# Nanobody replacements against a DUF4649 domain-containing protein

A helical tyrosine stands out at the site studied on this Lactobacillales DUF4649 domain-containing protein, because the starting nanobody reaches it from the framework, CDR2 and CDR3 alike. All structures and binding outcomes described here are computed predictions, not measurements.

Target sequence: MLEIHYSIGDSNEQVKTYEKASDFVAAQYKEVPDLQDNYRVIKALIDGKEVQLEESSIGGLFTYLNTK

Starting nanobody: EVQLVESGGGLVQPGGSLTLSCAASGFVFDIPIEAWYRQAPGKKRELVAGINTDGLRFYMDSVKGRFTISRDNAKNSVYLQMNSLRAEDTAVYYCAAGYSVRRRSFDYWGQGTLVTVSS

Predicted structure:
Amino acid sequence: MLEIHYSIGDSNEQVKTYEKASDFVAAQYKEVPDLQDNYRVIKALIDGKEVQLEESSIGGLFTYLNTK
Amino acid sequence: EVQLVESGGGLVQPGGSLTLSCAASGFVFDIPIEAWYRQAPGKKRELVAGINTDGLRFYMDSVKGRFTISRDNAKNSVYLQMNSLRAEDTAVYYCAAGYSVRRRSFDYWGQGTLVTVSS
């Protein structure tokens, strides 16, 4: 399970979950992606384990998942 | 220069199966990100399935559990196994390949192969 804690600008933290990391990847390939690349990632967890991102954004998470 | 050639399209009844193949030719140093897209008449081309450089497979919601993407790196080929086909799967299917892990765009595209699901 992928759990994404993110914020839009200075907004409160929001949480989005996917059954698999690949579901998030597919969702970002849609004409209108689920989450905009510039949203800030506060933390992301795969099966309860926090991933370490070089770029803490939805675009950075997408890149991380497409290269592992 | 990389060239992609799709094959395996045809006419099939609802509930049937087809396997699409995409053969890459030309000079390829690295394993690309590869994907299948489809375009039905009057609609925009949409992602069906993809496979990244590490073998992560991803699918649009409407084909999950019915379609499977696979890659044979020794043959420079990608496959799409399509099961439990429905009339709404009727489209021209395109193979795409690229090396961008950041952008959701592909540099190389095949000519397309027509899949028709009809009784």

Numbering is sequential along each chain and follows no antibody scheme. The tyrosine, target Tyr29, meets binder Leu47, Phe58, Arg104 and Phe106. Each mutant is made from, and compared with, the incumbent, meaning the best design so far.

## 1. R104F

With R104F in CDR3, the modelled interaction gets far weaker. Binder Arg104 forms a salt bridge with target Asp37, hydrogen-bonds to the Gln28 backbone and lies against Gln28, Tyr29 and Phe62. Phenylalanine offers bulk but neither charge nor a side-chain hydrogen-bond donor, which may explain why the mutant cannot be placed reliably.

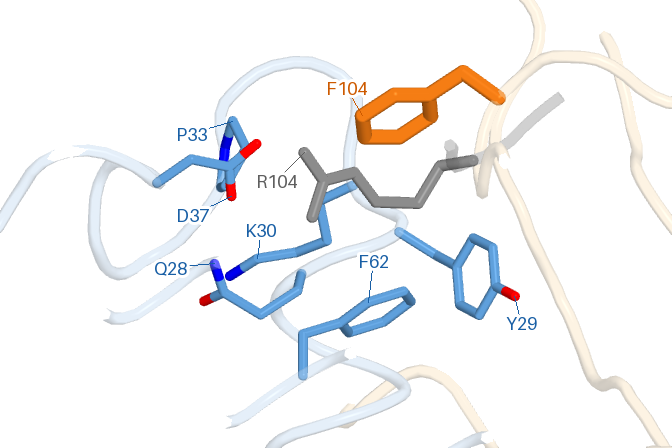
R104F with target Gln28, Tyr29, Asp37 and Phe62, showing the old side chain in gray, the new in orange and target residues in blue. Each close-up shows one of several predicted models, with close polar atoms joined by dashes; only those that persist from model to model count as bonds in the text.

## 2. R104I and F106W

Pairing R104I with F106W in CDR3 gives a far poorer predicted binder, with no dependable position on the target. Isoleucine cannot reproduce the arginine's bridge to target Asp37, while tryptophan may crowd target Tyr29, where binder Phe106 rests. The two effects cannot be separated.

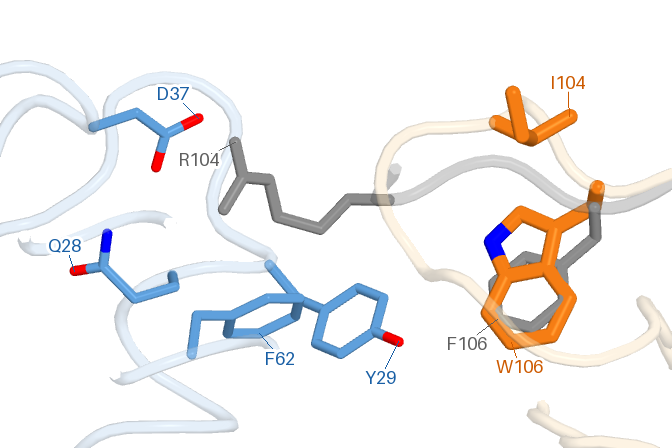
R104I and F106W, overlaid on the incumbent's pose, with target Gln28, Tyr29, Asp37 and Phe62.

## 3. F58M and R102L

F58M in CDR2 and R102L in CDR3 greatly weaken the modelled interaction. Binder Phe58 covers a helical patch of target Ser22, Val25, Ala26 and Tyr29, and binder Arg102 pairs with target Glu55. Losing the flat ring, the charge or both could account for the mutant's uncertain placement.

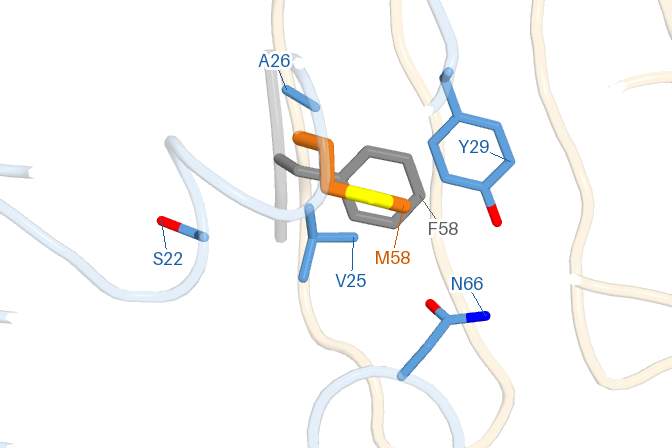
F58M beside target Ser22, Val25, Ala26 and Tyr29.

## 4. F58L and R104H

The mutant carrying F58L and R104H is a much poorer predicted binder, and no trustworthy complex emerges. Both replacements alter side chains that touch target Tyr29. Leucine offers the helix less surface, while histidine, shorter than arginine and mostly neutral, is unlikely to maintain the bridge to target Asp37.

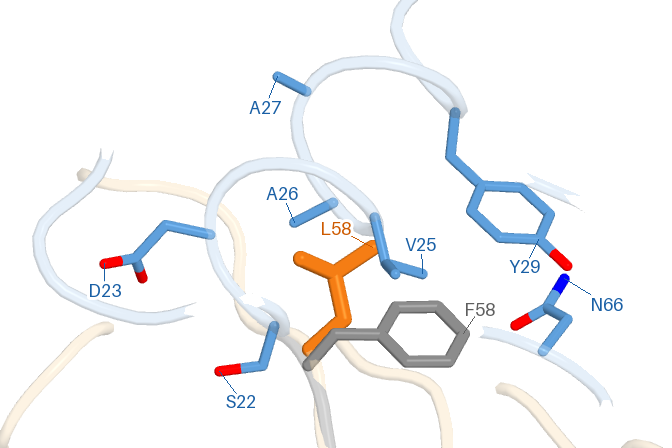
F58L, overlaid on the incumbent's pose, with target Ser22, Val25, Ala26 and Tyr29.

## 5. F58L and V101Q

When F58L accompanies V101Q in CDR3, the modelled interaction becomes much weaker. Binder Val101 sits against target Thr67, where a longer, polar glutamine may fit less well. However, the ring at binder position 58 is also gone, and the mutant's geometry is too uncertain to assign a cause.

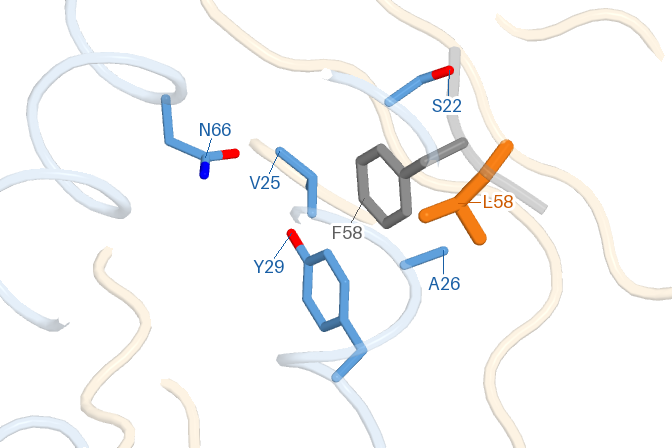
F58L near target Ser22, Val25, Ala26, Tyr29 and Asn66.

## 6. R104M

R104M alone produces a far poorer predicted binder that finds no settled orientation. Methionine is long and flexible like arginine, but cannot pair with target Asp37 or donate a side-chain hydrogen bond to the Gln28 backbone. Together with R104F, this suggests that nonpolar packing is insufficient here.

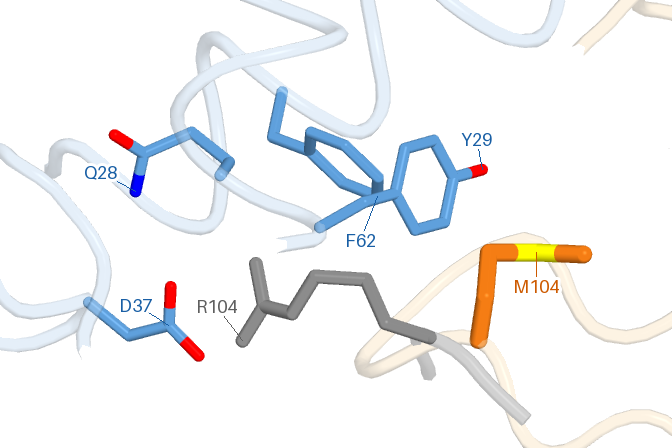
R104M among target Gln28, Tyr29, Asp37 and Phe62.

## 7. R57Y

The CDR2 replacement R57Y makes the modelled interaction far weaker. Binder Arg57 only grazes target Ser22, yet the tyrosine mutant has no reliable binding geometry. The contacts do not explain this result.

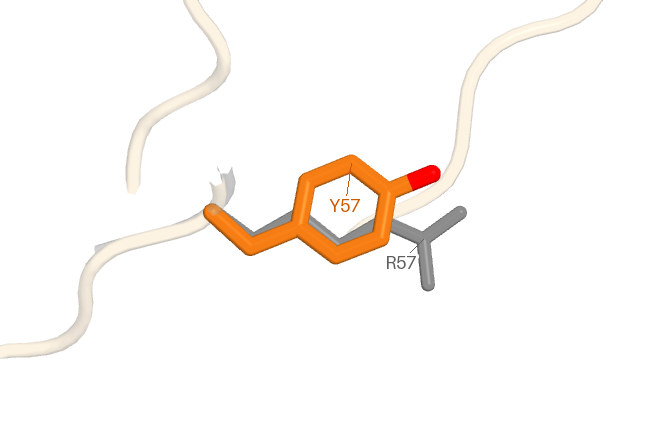
R57Y, overlaid on the incumbent's pose, with no target residue close enough to draw.

## 8. D54G

D54G in CDR2 gives a better predicted binder, which becomes the incumbent. Binder Asp54 lies against target Lys68 and hydrogen-bonds to its backbone, whereas glycine only brushes that residue. Elsewhere, binder Val101 gains packing against target Asn66. Glycine's backbone freedom may let the nanobody settle more favorably around the end of this helix.

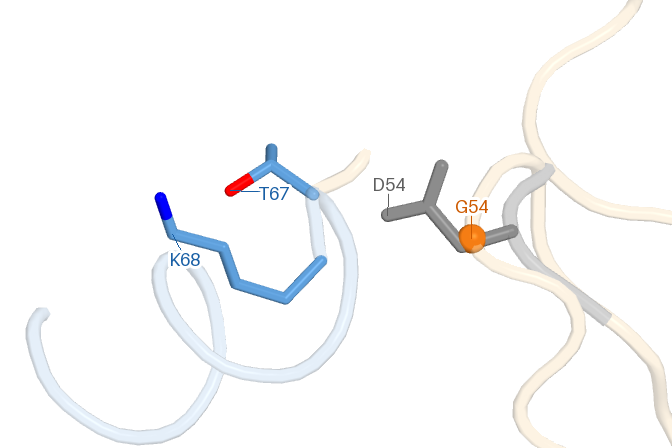
D54G beside target Thr67 and Lys68.

## 9. G55E

With G55E in CDR2, the modelled interaction is essentially unchanged, and the replacement is not kept. Glycine and glutamate both make only marginal contact with target Lys68, so the added charge finds no salt bridge. Binder Asn52 gains a hydrogen bond to target Asn66 without evident benefit.

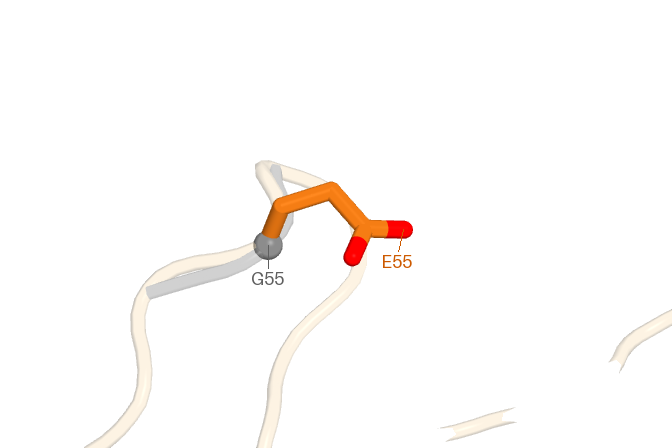
G55E, with no target residue near enough to show.

## 10. R102E

Reversing a CDR3 charge with R102E yields a far poorer predicted binder. The salt bridge to target Glu55 disappears, and the new glutamate, plausibly repelled, has no steady partner. Binder Val101 loses its backbone hydrogen bond to target Asn66 and its packing against Asn66 and Thr67. It now meets target Phe62, while binder Tyr99 meets target Tyr29 and Phe62, suggesting that the loop shifts without recovering what it loses.

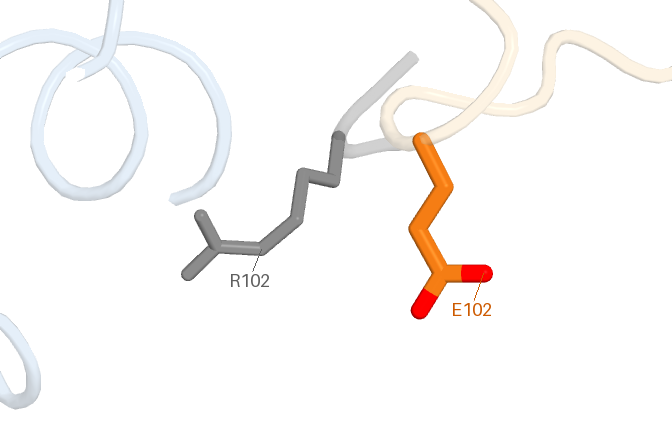
R102E, with the old binder overlaid on the new pose and no target residue close enough to draw.

## 11. N52I and F58V

The CDR2 pair N52I and F58V leaves the modelled interaction much weaker and the complex poorly defined. Binder Asn52 touches target Asn66 and hydrogen-bonds to the Leu65 backbone, a bond that isoleucine's side chain cannot make. Valine is probably too short to cover the patch beneath binder Phe58, so either replacement could be responsible.

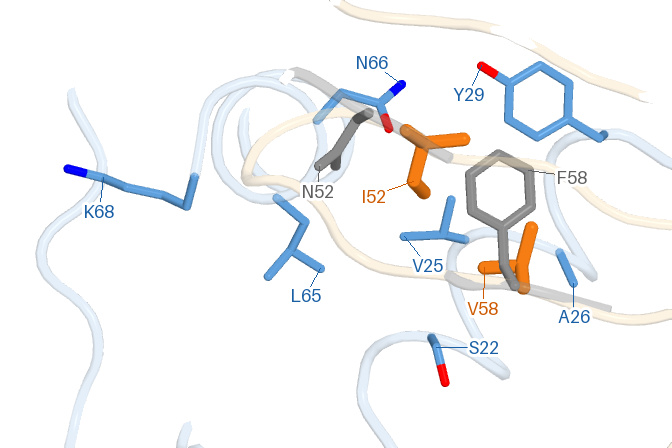
N52I and F58V, overlaid on the incumbent's pose, with target Val25, Tyr29, Leu65 and Asn66.

## 12. G54T and F58L

Combining G54T with F58L makes a far poorer predicted binder, without a convincing fit to the target. Branched threonine may restrict the loop near target Lys68, while leucine removes the aromatic surface facing target Val25 and Tyr29. Threonine's own effect remains unresolved.

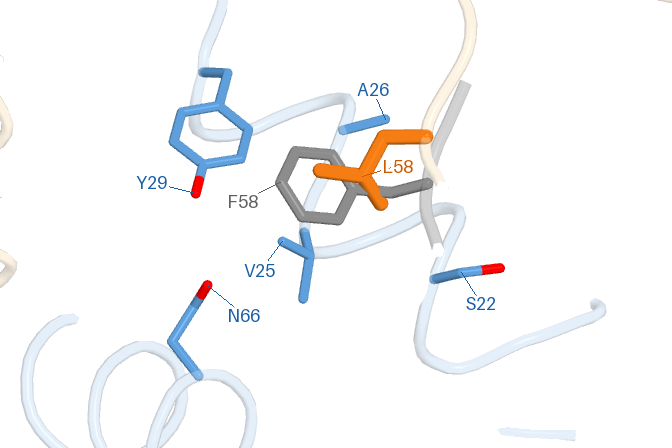
F58L facing target Ser22, Val25, Ala26 and Tyr29.

## 13. G54D and F58L

With G54D and F58L, the modelled interaction gets far weaker. Restoring aspartate near target Lys68 leaves F58L as the only difference from the starting nanobody. That design has a defined interface and this mutant does not, which suggests that leucine cannot stand in for the ring on the target helix.

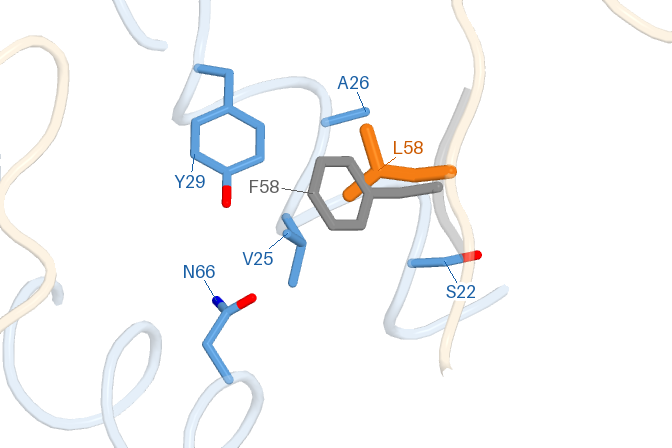
F58L with target Ser22, Val25, Ala26, Tyr29 and Asn66.

## 14. L56K and R102L

L56K in CDR2, together with R102L, gives a much poorer predicted binder whose placement is uncertain. Binder Leu56 rests on target Ser22 and Val25, an uncharged surface that may suit lysine badly. R102L also removes the partner of target Glu55, so neither replacement can be singled out.

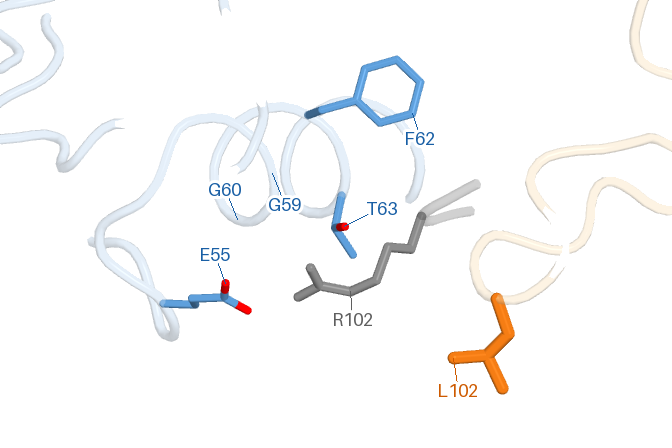
R102L, overlaid on the incumbent's pose, with target Glu55, Gly59, Phe62 and Thr63.

## 15. F58I

F58I by itself sharply weakens the modelled interaction, leaving no credible arrangement of the two chains. Isoleucine is hydrophobic, but smaller than phenylalanine and branched near the backbone. The patch of target Ser22, Val25, Ala26 and Tyr29 therefore appears to prefer a broad, flat ring.

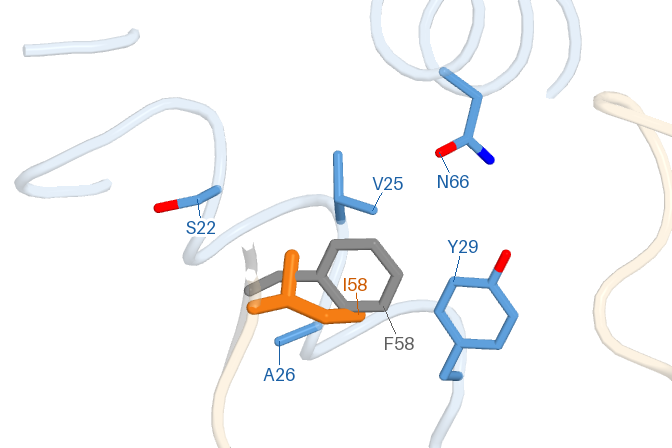
F58I beside target Ser22, Val25, Ala26 and Tyr29.

## 16. T53G and R103S

T53G in CDR2 and R103S in CDR3 produce a better predicted binder, and both join D54G in the incumbent. The faint contact of binder position 53 moves from target Thr67 to Asn66. Binder Arg103 skims target Tyr29 and Phe62, whereas serine skims only Phe62. Binder Asn52 gains a hydrogen bond to target Asn66, although that bond also appears with G55E without benefit. Smaller side chains may ease their neighbors' fit, but neither replacement is tested alone.

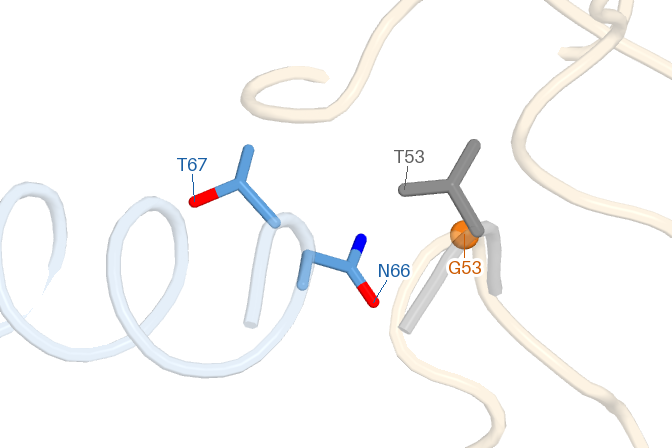
T53G near target Asn66 and Thr67.

## 17. L56M

With L56M in CDR2, the modelled interaction gets stronger, and the replacement is kept. Methionine preserves leucine's contacts with target Ser22 and Val25 and also reaches Ala21. Its longer, unbranched side chain probably follows this uncharged helical surface more closely.

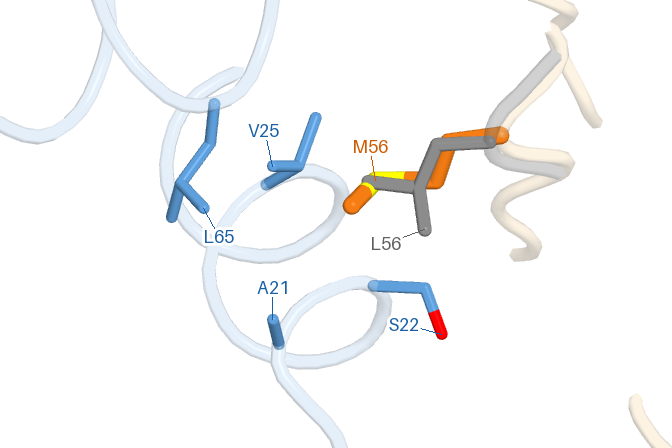
L56M with target Ala21, Ser22, Val25 and Leu65.

## The final design and what the target favors

The best design carries T53G, D54G, L56M and R103S. It is a far better predicted binder than the starting nanobody, and its interface is modelled with confidence.

Final nanobody: EVQLVESGGGLVQPGGSLTLSCAASGFVFDIPIEAWYRQAPGKKRELVAGINGGGMRFYMDSVKGRFTISRDNAKNSVYLQMNSLRAEDTAVYYCAAGYSVRSRSFDYWGQGTLVTVSS

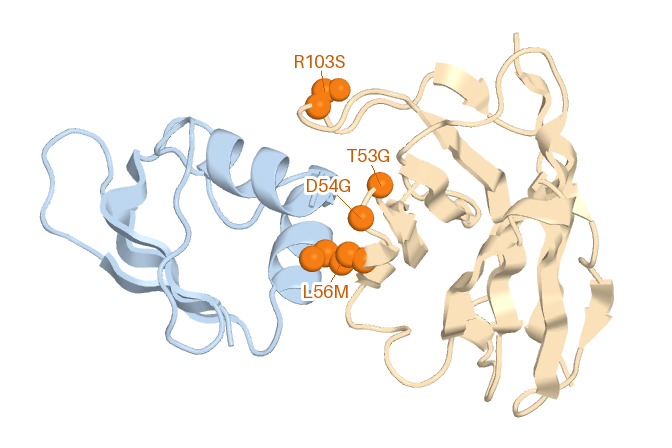
The whole final complex, with the target in pale blue, the binder in pale orange and side chains that differ from the start as orange spheres.

The predictions favor a binder that surrounds target Tyr29 and covers its helix. Binder position 58 calls for phenylalanine over the aliphatic side chains tried, and position 56 for a flexible nonpolar residue such as methionine. Binder Leu47 and Phe106 complete this packing, although neither is varied alone.

Around that patch, the predictions favor positive charges facing the target's acids, with binder Arg104 at target Asp37 and binder Arg102 at target Glu55. Framework Lys44 and Lys64 form untested salt bridges to target Glu31 and Asp23, respectively. Near the end of the target chain, binder Asn52 hydrogen-bonds to target Leu65 and Asn66, and the backbones of binder Val101 and Gly54 bond to target Asn66 and Lys68, respectively.

Small residues are favored at binder position 54 and, as a pair, at 53 and 103. The predictions argue against removing the ring at 58, making 104 nonpolar, reversing the charge at 102, or placing tyrosine at 57 despite that position's light contact.